# Editing a nanobody against mannose-6-phosphate isomerase

The surface covered by this nanobody, on mannose-6-phosphate isomerase from Halobacteria, consisted mostly of β-strands, with many acidic side chains set among hydrophobic ones. All structures and effects described here were computed, and none was measured experimentally.

Target sequence: MGTSDPDGAEPTLETSFGERFVLDETDGESLRIETTLDPGVRRPLHSHPKQDERFLVHEGRLGLAVGSEEFVLEPGEEEGVAAGTPHTFWNASDGVLRMTTEHLPALRFADFLRAMVALDREDGLDADGMPANPLVGAALLHEYRDEMRPADIPAPVRRVVVPVLATVGNAFGYGVPDGSRSDADGVASSTSR

Starting nanobody: QVQLQESGGGLVQAGGSLRLSCTTSGFLSGLAAMSWFRQAPGEEREFVGAIRLFSGSTDYADSVKGRFTISRDNAKNTFYLQMNSLKTEDTAVYYCAASTTSRDFSVGYVDYWGQGTQVTVSS

Backbone model:
Amino acid sequence: MGTSDPDGAEPTLETSFGERFVLDETDGESLRIETTLDPGVRRPLHSHPKQDERFLVHEGRLGLAVGSEEFVLEPGEEEGVAAGTPHTFWNASDGVLRMTTEHLPALRFADFLRAMVALDREDGLDADGMPANPLVGAALLHEYRDEMRPADIPAPVRRVVVPVLATVGNAFGYGVPDGSRSDADGVASSTSR
Amino acid sequence: QVQLQESGGGLVQAGGSLRLSCTTSGFLSGLAAMSWFRQAPGEEREFVGAIRLFSGSTDYADSVKGRFTISRDNAKNTFYLQMNSLKTEDTAVYYCAASTTSRDFSVGYVDYWGQGTQVTVSS
Repeated sequence: MGTSDPDGAEPTLETSFGERFVLDETDGESLRIETTLDPGVRRPLHSHPKQDERFLVHEGRLGLAVGSEEFVLEPGEEEGVAAGTPHTFWNASDGVLRMTTEHLPALRFADFLRAMVALDREDGLDADGMPANPLVGAALLHEYRDEMRPADIPAPVRRVVVPVLATVGNAFGYGVPDGSRSDADGVASSTSR
Repeated sequence: QVQLQESGGGLVQAGGSLRLSCTTSGFLSGLAAMSWFRQAPGEEREFVGAIRLFSGSTDYADSVKGRFTISRDNAKNTFYLQMNSLKTEDTAVYYCAASTTSRDFSVGYVDYWGQGTQVTVSS
């Protein structure tokens, strides 16, 4: 990892869903992500339970729905989303959307993204971008419960079923990918220590 | 809850300078911009200028452009409005404001207001 080296920028993480991320962890307090979304890309409703998120648009137009409000950010515009606030966003332009996002505090969100990219490279995600194996999905959601909460999981399932499935999955080796992965394949880590 | 507290208002002669401060208490959670507004008696609040919290870029109303400068203390939680070449028409109550968006600086997009500080420019 070359996050403290000017020439050691993180490699580009790329998903099969038209997303590209360059992670900047050099601040130590926050995670900055240079994010590029192809036309038609949409993130489902989610929240970051313990992270504030900020958006700064560089190119294209960002559609953003926060609570009951829906609006569009043009280049140079910024928006903040407080921790725990459900939101969705999408590329609202015909071309590429380029933006910088910030997660504050950083927590382990970088490792979550690396884990998702690693799963995607192994064809481990379904068409909606969720782990196809429910034991892997439970392990991921439980491990990163402070960083990511998908809105489509009911609270009783999230509070009871997910932890149980995560325990079972880890016991049978379906846990979250380890952060010691090779950099050639877009390493994902939930326990990089 | 963000709480905003202005200071530095007062009486100044035309052509003079004054520096307003806005100190925030609490966390700057979910905010995208800090801005200054002013209101003369009988008038609606009008935008003076803003600083975007992520990029640091600034915008100003035409009536103050070139005379007023917004800046942020690197130690955080304090924002300034430097007012130079003051005119009698700058007399107003000045308000610090915070918003979750920088896409529109209209009064309706302000999420938090300070209590205001009086600036009086005498001829």

Numbering runs sequentially along each chain and follows no antibody scheme. Every edit was made in the binder, and each design was compared with its parent, the best design up to that point.

## Histidine, tyrosine and arginine in place of Arg52, Leu53 and Ser55

In CDR2, Arg52 rested against target Glu78, Leu53 grazed target Arg54 and Glu78, and Ser55 touched target Leu56 while hydrogen-bonding to Glu78. For this variant, predicted binding deteriorated sharply, and the parent was kept. No reliable binding pose emerged, and the loss could not be assigned to any one edit.

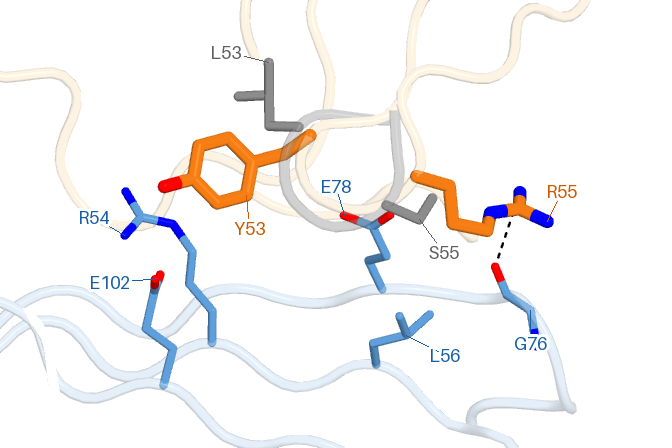
Arginine and tyrosine in place of Ser55 and Leu53 (old side chains gray, new orange), with target Arg54, Leu56 and Glu78 (blue). Each close-up shows one of several predicted models, with close polar atoms joined by dashes; some don't hold up in repeat predictions, and the text doesn't count them.

## Proline in place of Gly30

Gly30, in CDR1, only brushed target Asp52, Gly80, Val81 and Ala82. With proline, the binder was predicted to bind much more tightly, and this design became the parent. Pro30 settled against all four residues, probably filling space that glycine had left empty. Elsewhere, binder Arg103 gained a salt bridge to target Glu69.

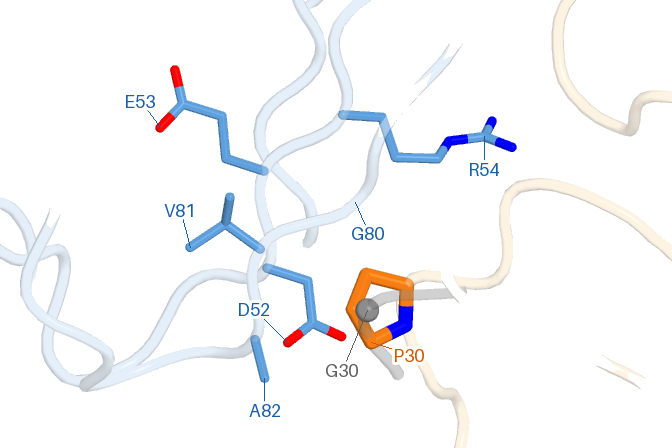
Proline in place of Gly30, beside target Asp52, Gly80, Val81 and Ala82.

## Isoleucine in place of Arg52

Binder Arg52 lay against target Glu78. The binder with isoleucine fell far short of the parent in predicted binding and was dropped. It could not be placed reliably on the target. A long, positively charged side chain may have suited the acidic neighbour better than a branched hydrocarbon.

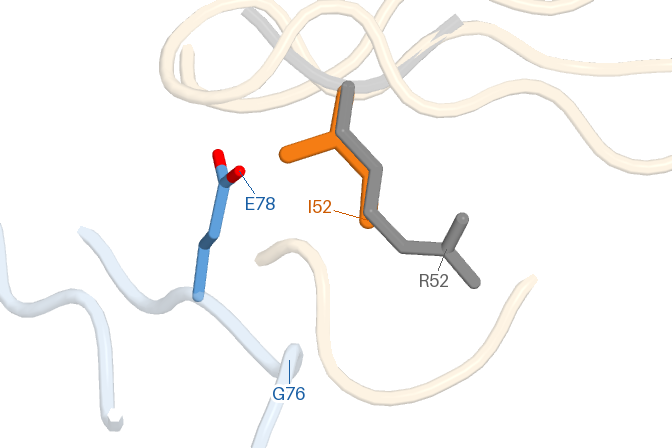
Isoleucine in place of Arg52, overlaid on the parent's pose near target Gly76 and Glu78.

## Lysine in place of Phe54

Consider CDR2's Phe54, which touched target Arg32, Arg54, Phe55, Leu56, Glu78, Thr100 and Glu102. Lysine here greatly harmed predicted binding, so phenylalanine stayed. No dependable pose was found, but burying a charge near the target's Leu56 and two arginines was plausibly costly.

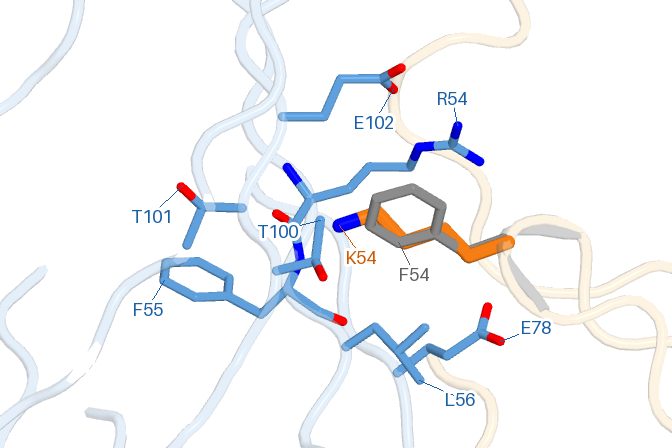
Lysine in place of Phe54, overlaid on the parent's pose near target Arg54, Leu56 and Glu102.

## Arginine in place of Thr101

In CDR3, Thr101 hydrogen-bonded to target Glu79. For the arginine variant, modelled binding deteriorated severely, and the edit was discarded. Its pose remained uncertain. Although arginine complements glutamate in charge, it may have been too long to reproduce threonine's close contact.

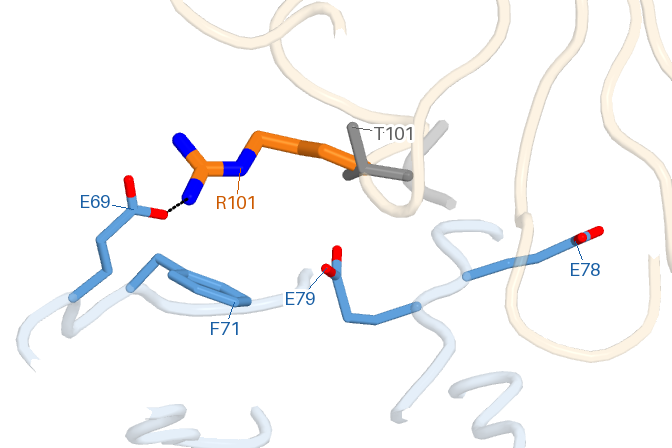
Arginine in place of Thr101, with target Glu69, Phe71, Glu78 and Glu79.

## Glutamate in place of Leu31

Leu31, in CDR1, made only glancing contact with target Arg54. With glutamate, the binder was expected to bind far less tightly, and the parent stood. There was no trustworthy pose to inspect, though repulsion from target Glu78 and Glu79 was a possible cause.

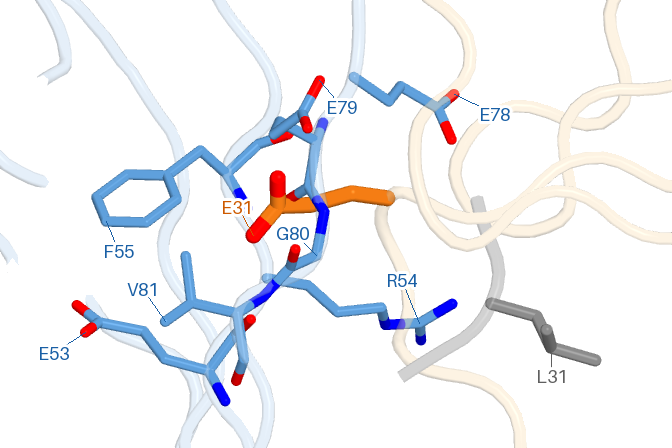
Glutamate in place of Leu31, overlaid on the parent's pose near target Arg54, Glu78 and Glu79.

## Threonine in place of Pro30

Binder Pro30 sat against target Asp52, Gly80, Val81 and Ala82. The binder with threonine roughly matched the parent in predicted binding, and proline was retained. Thr30 met the same four residues, suggesting that the earlier gain owed more to filling space than to proline's rigid ring.

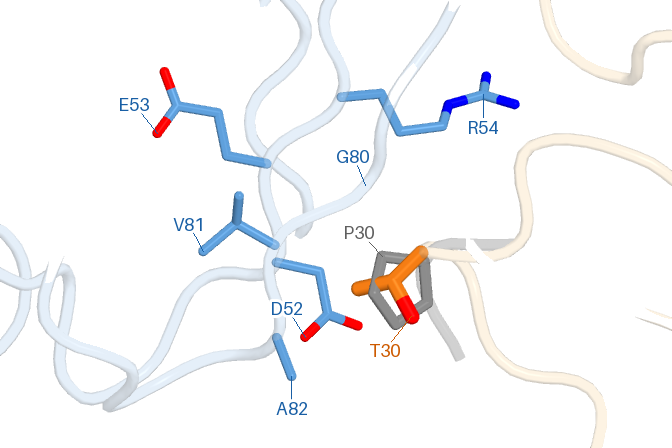
Threonine in place of Pro30, beside target Asp52, Gly80, Val81 and Ala82.

## Lysine, histidine and lysine in place of Arg52, Leu53 and Ser102

These binder positions converged on target Glu78: Arg52 leaned on it, Leu53 skimmed it, and CDR3's Ser102 hydrogen-bonded to its backbone. Together, the edits badly hurt predicted binding and were not kept. Without a credible pose, the contacts offered no explanation.

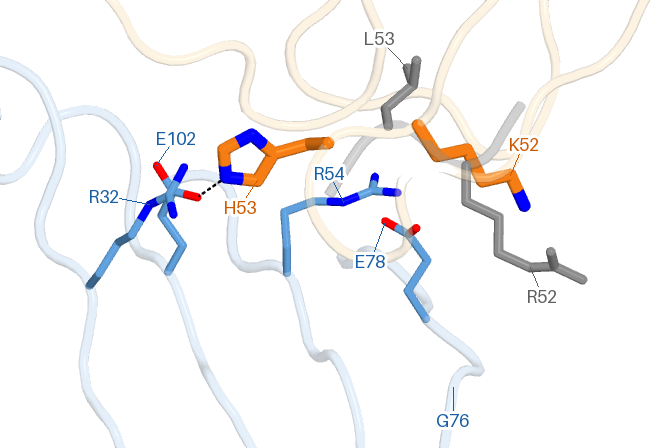
Lysine and histidine in place of Arg52 and Leu53, with target Arg54, Glu78 and Glu102.

## Threonine in place of Ser102

Binder Ser102 held the backbone of target Glu78 through both its own backbone and its hydroxyl. For the threonine variant, predicted binding improved, making it the new parent. Thr102 preserved these hydrogen bonds and also pressed against Glu78, probably by means of its extra methyl group.

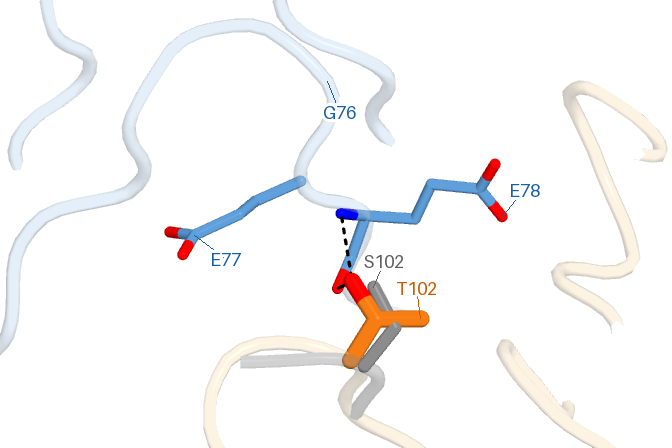
Threonine in place of Ser102, beside target Gly76, Glu77 and Glu78.

## Histidine in place of Leu53, and tyrosines in place of Thr101 and Arg103

Binder Leu53 lightly touched target Arg54 and Glu78, and binder Thr101 hydrogen-bonded to target Glu79. CDR3's Arg103 lay on target Phe71 and Leu73, with salt bridges to Glu69 and Glu79. With these edits, the binder was predicted to bind far less tightly, so the parent remained. No pose was well supported. Crowding or lost salt bridges may have contributed, but the effects could not be separated.

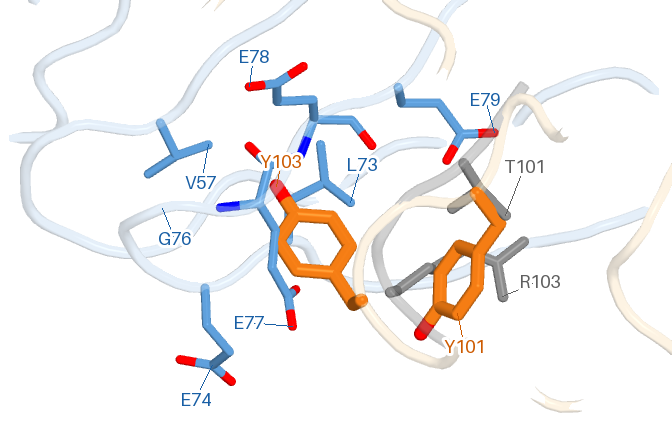
Tyrosines in place of Thr101 and Arg103, overlaid on the parent's pose near target Leu73, Glu78 and Glu79.

## Phenylalanine, isoleucine and leucine in place of Leu31, Met34 and Phe54

In the binder, Leu31 grazed target Arg54, CDR1's Met34 made no lasting target contact, and Phe54 covered a broad patch around target Leu56 and Glu102. The edited binder was predicted to outbind the parent, and all three edits were carried forward. Phe31 made a backbone hydrogen bond to target Arg54, while Ile34 still lacked steady contact. Leu54 covered less surface but retained target Leu56, Glu102 and a backbone hydrogen bond to Glu78. No single edit could be credited.

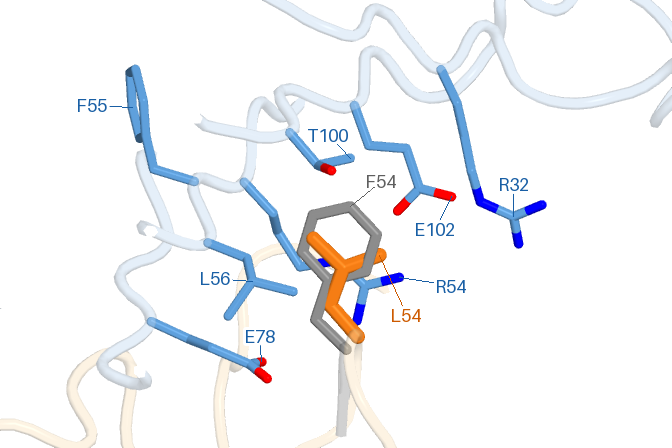
Leucine in place of Phe54, with target Arg54, Leu56, Glu78 and Glu102.

## Tryptophan in place of Arg103

Consider binder Arg103, which now rested on target Phe71 and Leu73 and formed a salt bridge with Glu79. Tryptophan greatly weakened predicted binding and was rejected. The variant had no reliable pose. An indole could offer hydrophobic surface, but presumably could not replace arginine's charge and flexibility.

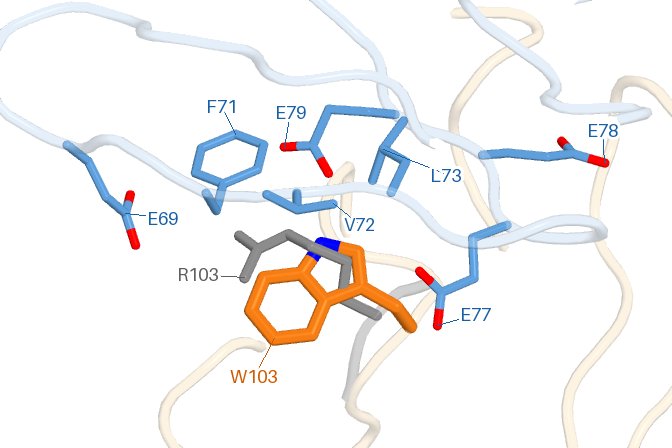
Tryptophan in place of Arg103, overlaid on the parent's pose near target Phe71, Leu73 and Glu79.

## Threonine, histidine and phenylalanine in place of Leu28, Thr100 and Arg103

CDR1's Leu28 had no persistent target contact. In CDR3, Thr100 paired backbones with target Gly80, and Arg103 engaged target Phe71, Leu73 and Glu79. For this variant, computed binding deteriorated steeply, and the parent was kept. Its pose was unresolved. Losing Arg103 was a plausible cause, although the other edits could have contributed.

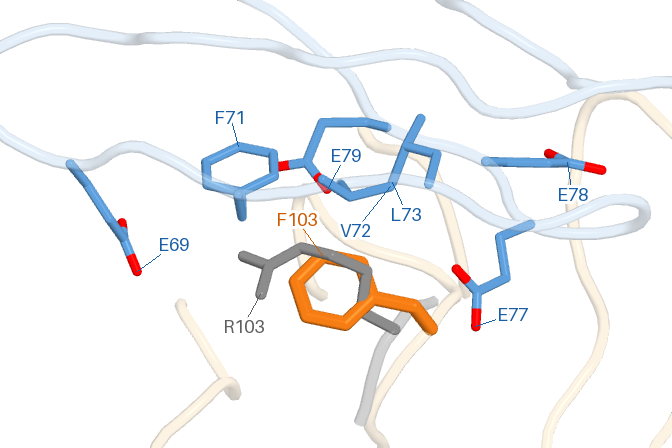
Phenylalanine in place of Arg103, overlaid on the parent's pose near target Phe71, Leu73 and Glu79.

## Serine in place of Asp104

Asp104, in CDR3, had no steady partner on the target. With serine, the binder was predicted to bind about as tightly, and aspartate stayed. Ser104 found no partner either, so the removed charge probably lay too far from the acidic surface to matter.

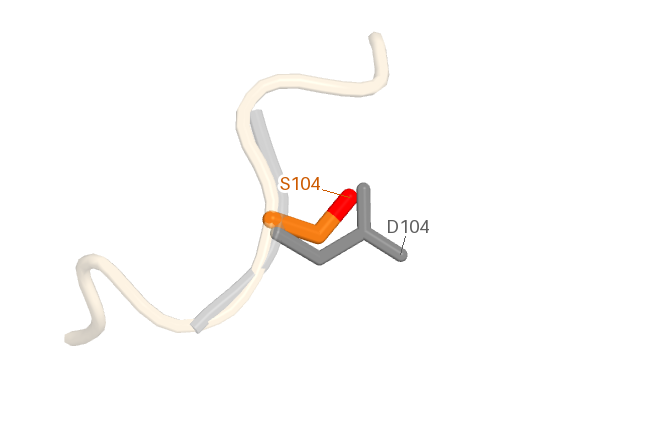
Serine in place of Asp104, with no target residue near enough to draw.

## Lysine in place of Ser29

Ser29, in CDR1, nestled against target Asp52 and hydrogen-bonded to it. The binder with lysine underperformed the parent in predicted binding and was set aside. Lys29 made a backbone hydrogen bond to target Arg54 but lost Asp52, suggesting that a short hydroxyl side chain fitted this aspartate better than a long, charged one.

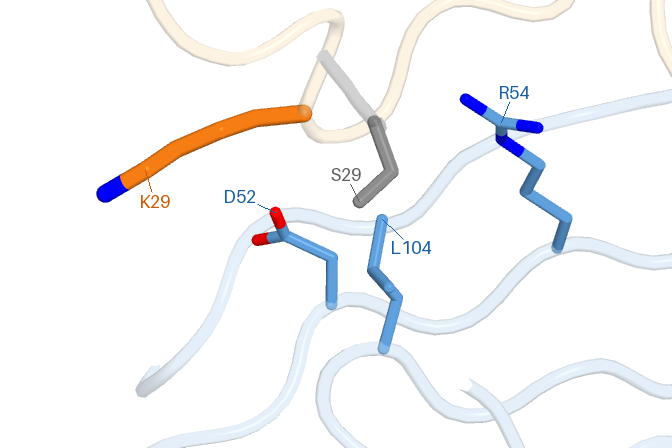
Lysine in place of Ser29, with target Asp52, Arg54 and Leu104.

## The resulting nanobody and its interface

The best design carried Pro30, Phe31, Ile34, Leu54 and Thr102. Its interface was modelled with confidence, and its predicted binding far exceeded that of the starting nanobody.

Final sequence: QVQLQESGGGLVQAGGSLRLSCTTSGFLSPFAAISWFRQAPGEEREFVGAIRLLSGSTDYADSVKGRFTISRDNAKNTFYLQMNSLKTEDTAVYYCAASTTTRDFSVGYVDYWGQGTQVTVSS

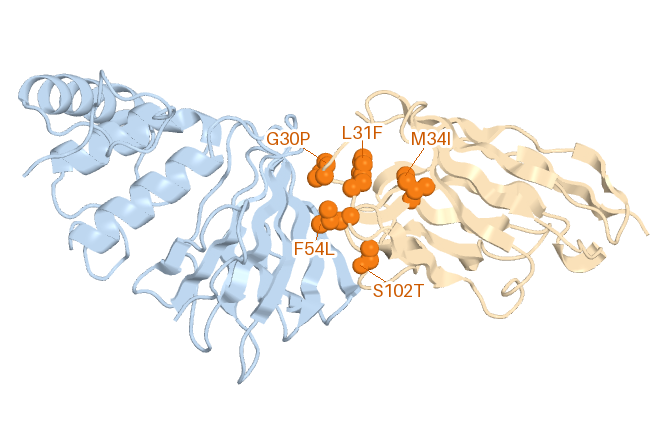
The whole final complex, with the target pale blue, the binder pale orange and the changed side chains as orange spheres.

The predictions favored a CDR3 paired with the target strand from Glu78 to Gly80 through the backbones of binder residues 100 and 102. They preferred small hydroxyl-bearing side chains, particularly threonine, at 101 and 102. At 103 they favored arginine, which combined a salt bridge with hydrophobic contact.

In CDR1, they favored serine at 29 for target Asp52, and a compact residue such as proline or threonine over glycine at 30. Hydrophobic residues suited binder positions 31 and 54, while CDR2's Arg52 and Ser55 engaged target Glu78.

They disfavored glutamate at binder position 31, isoleucine at 52 and aromatic rings at 103. Despite the target's acidity, new positive charges at binder positions 29, 54 and 101 all lowered predicted binding. Close fit that preserved the existing hydrogen bonds appeared to matter more than added charge.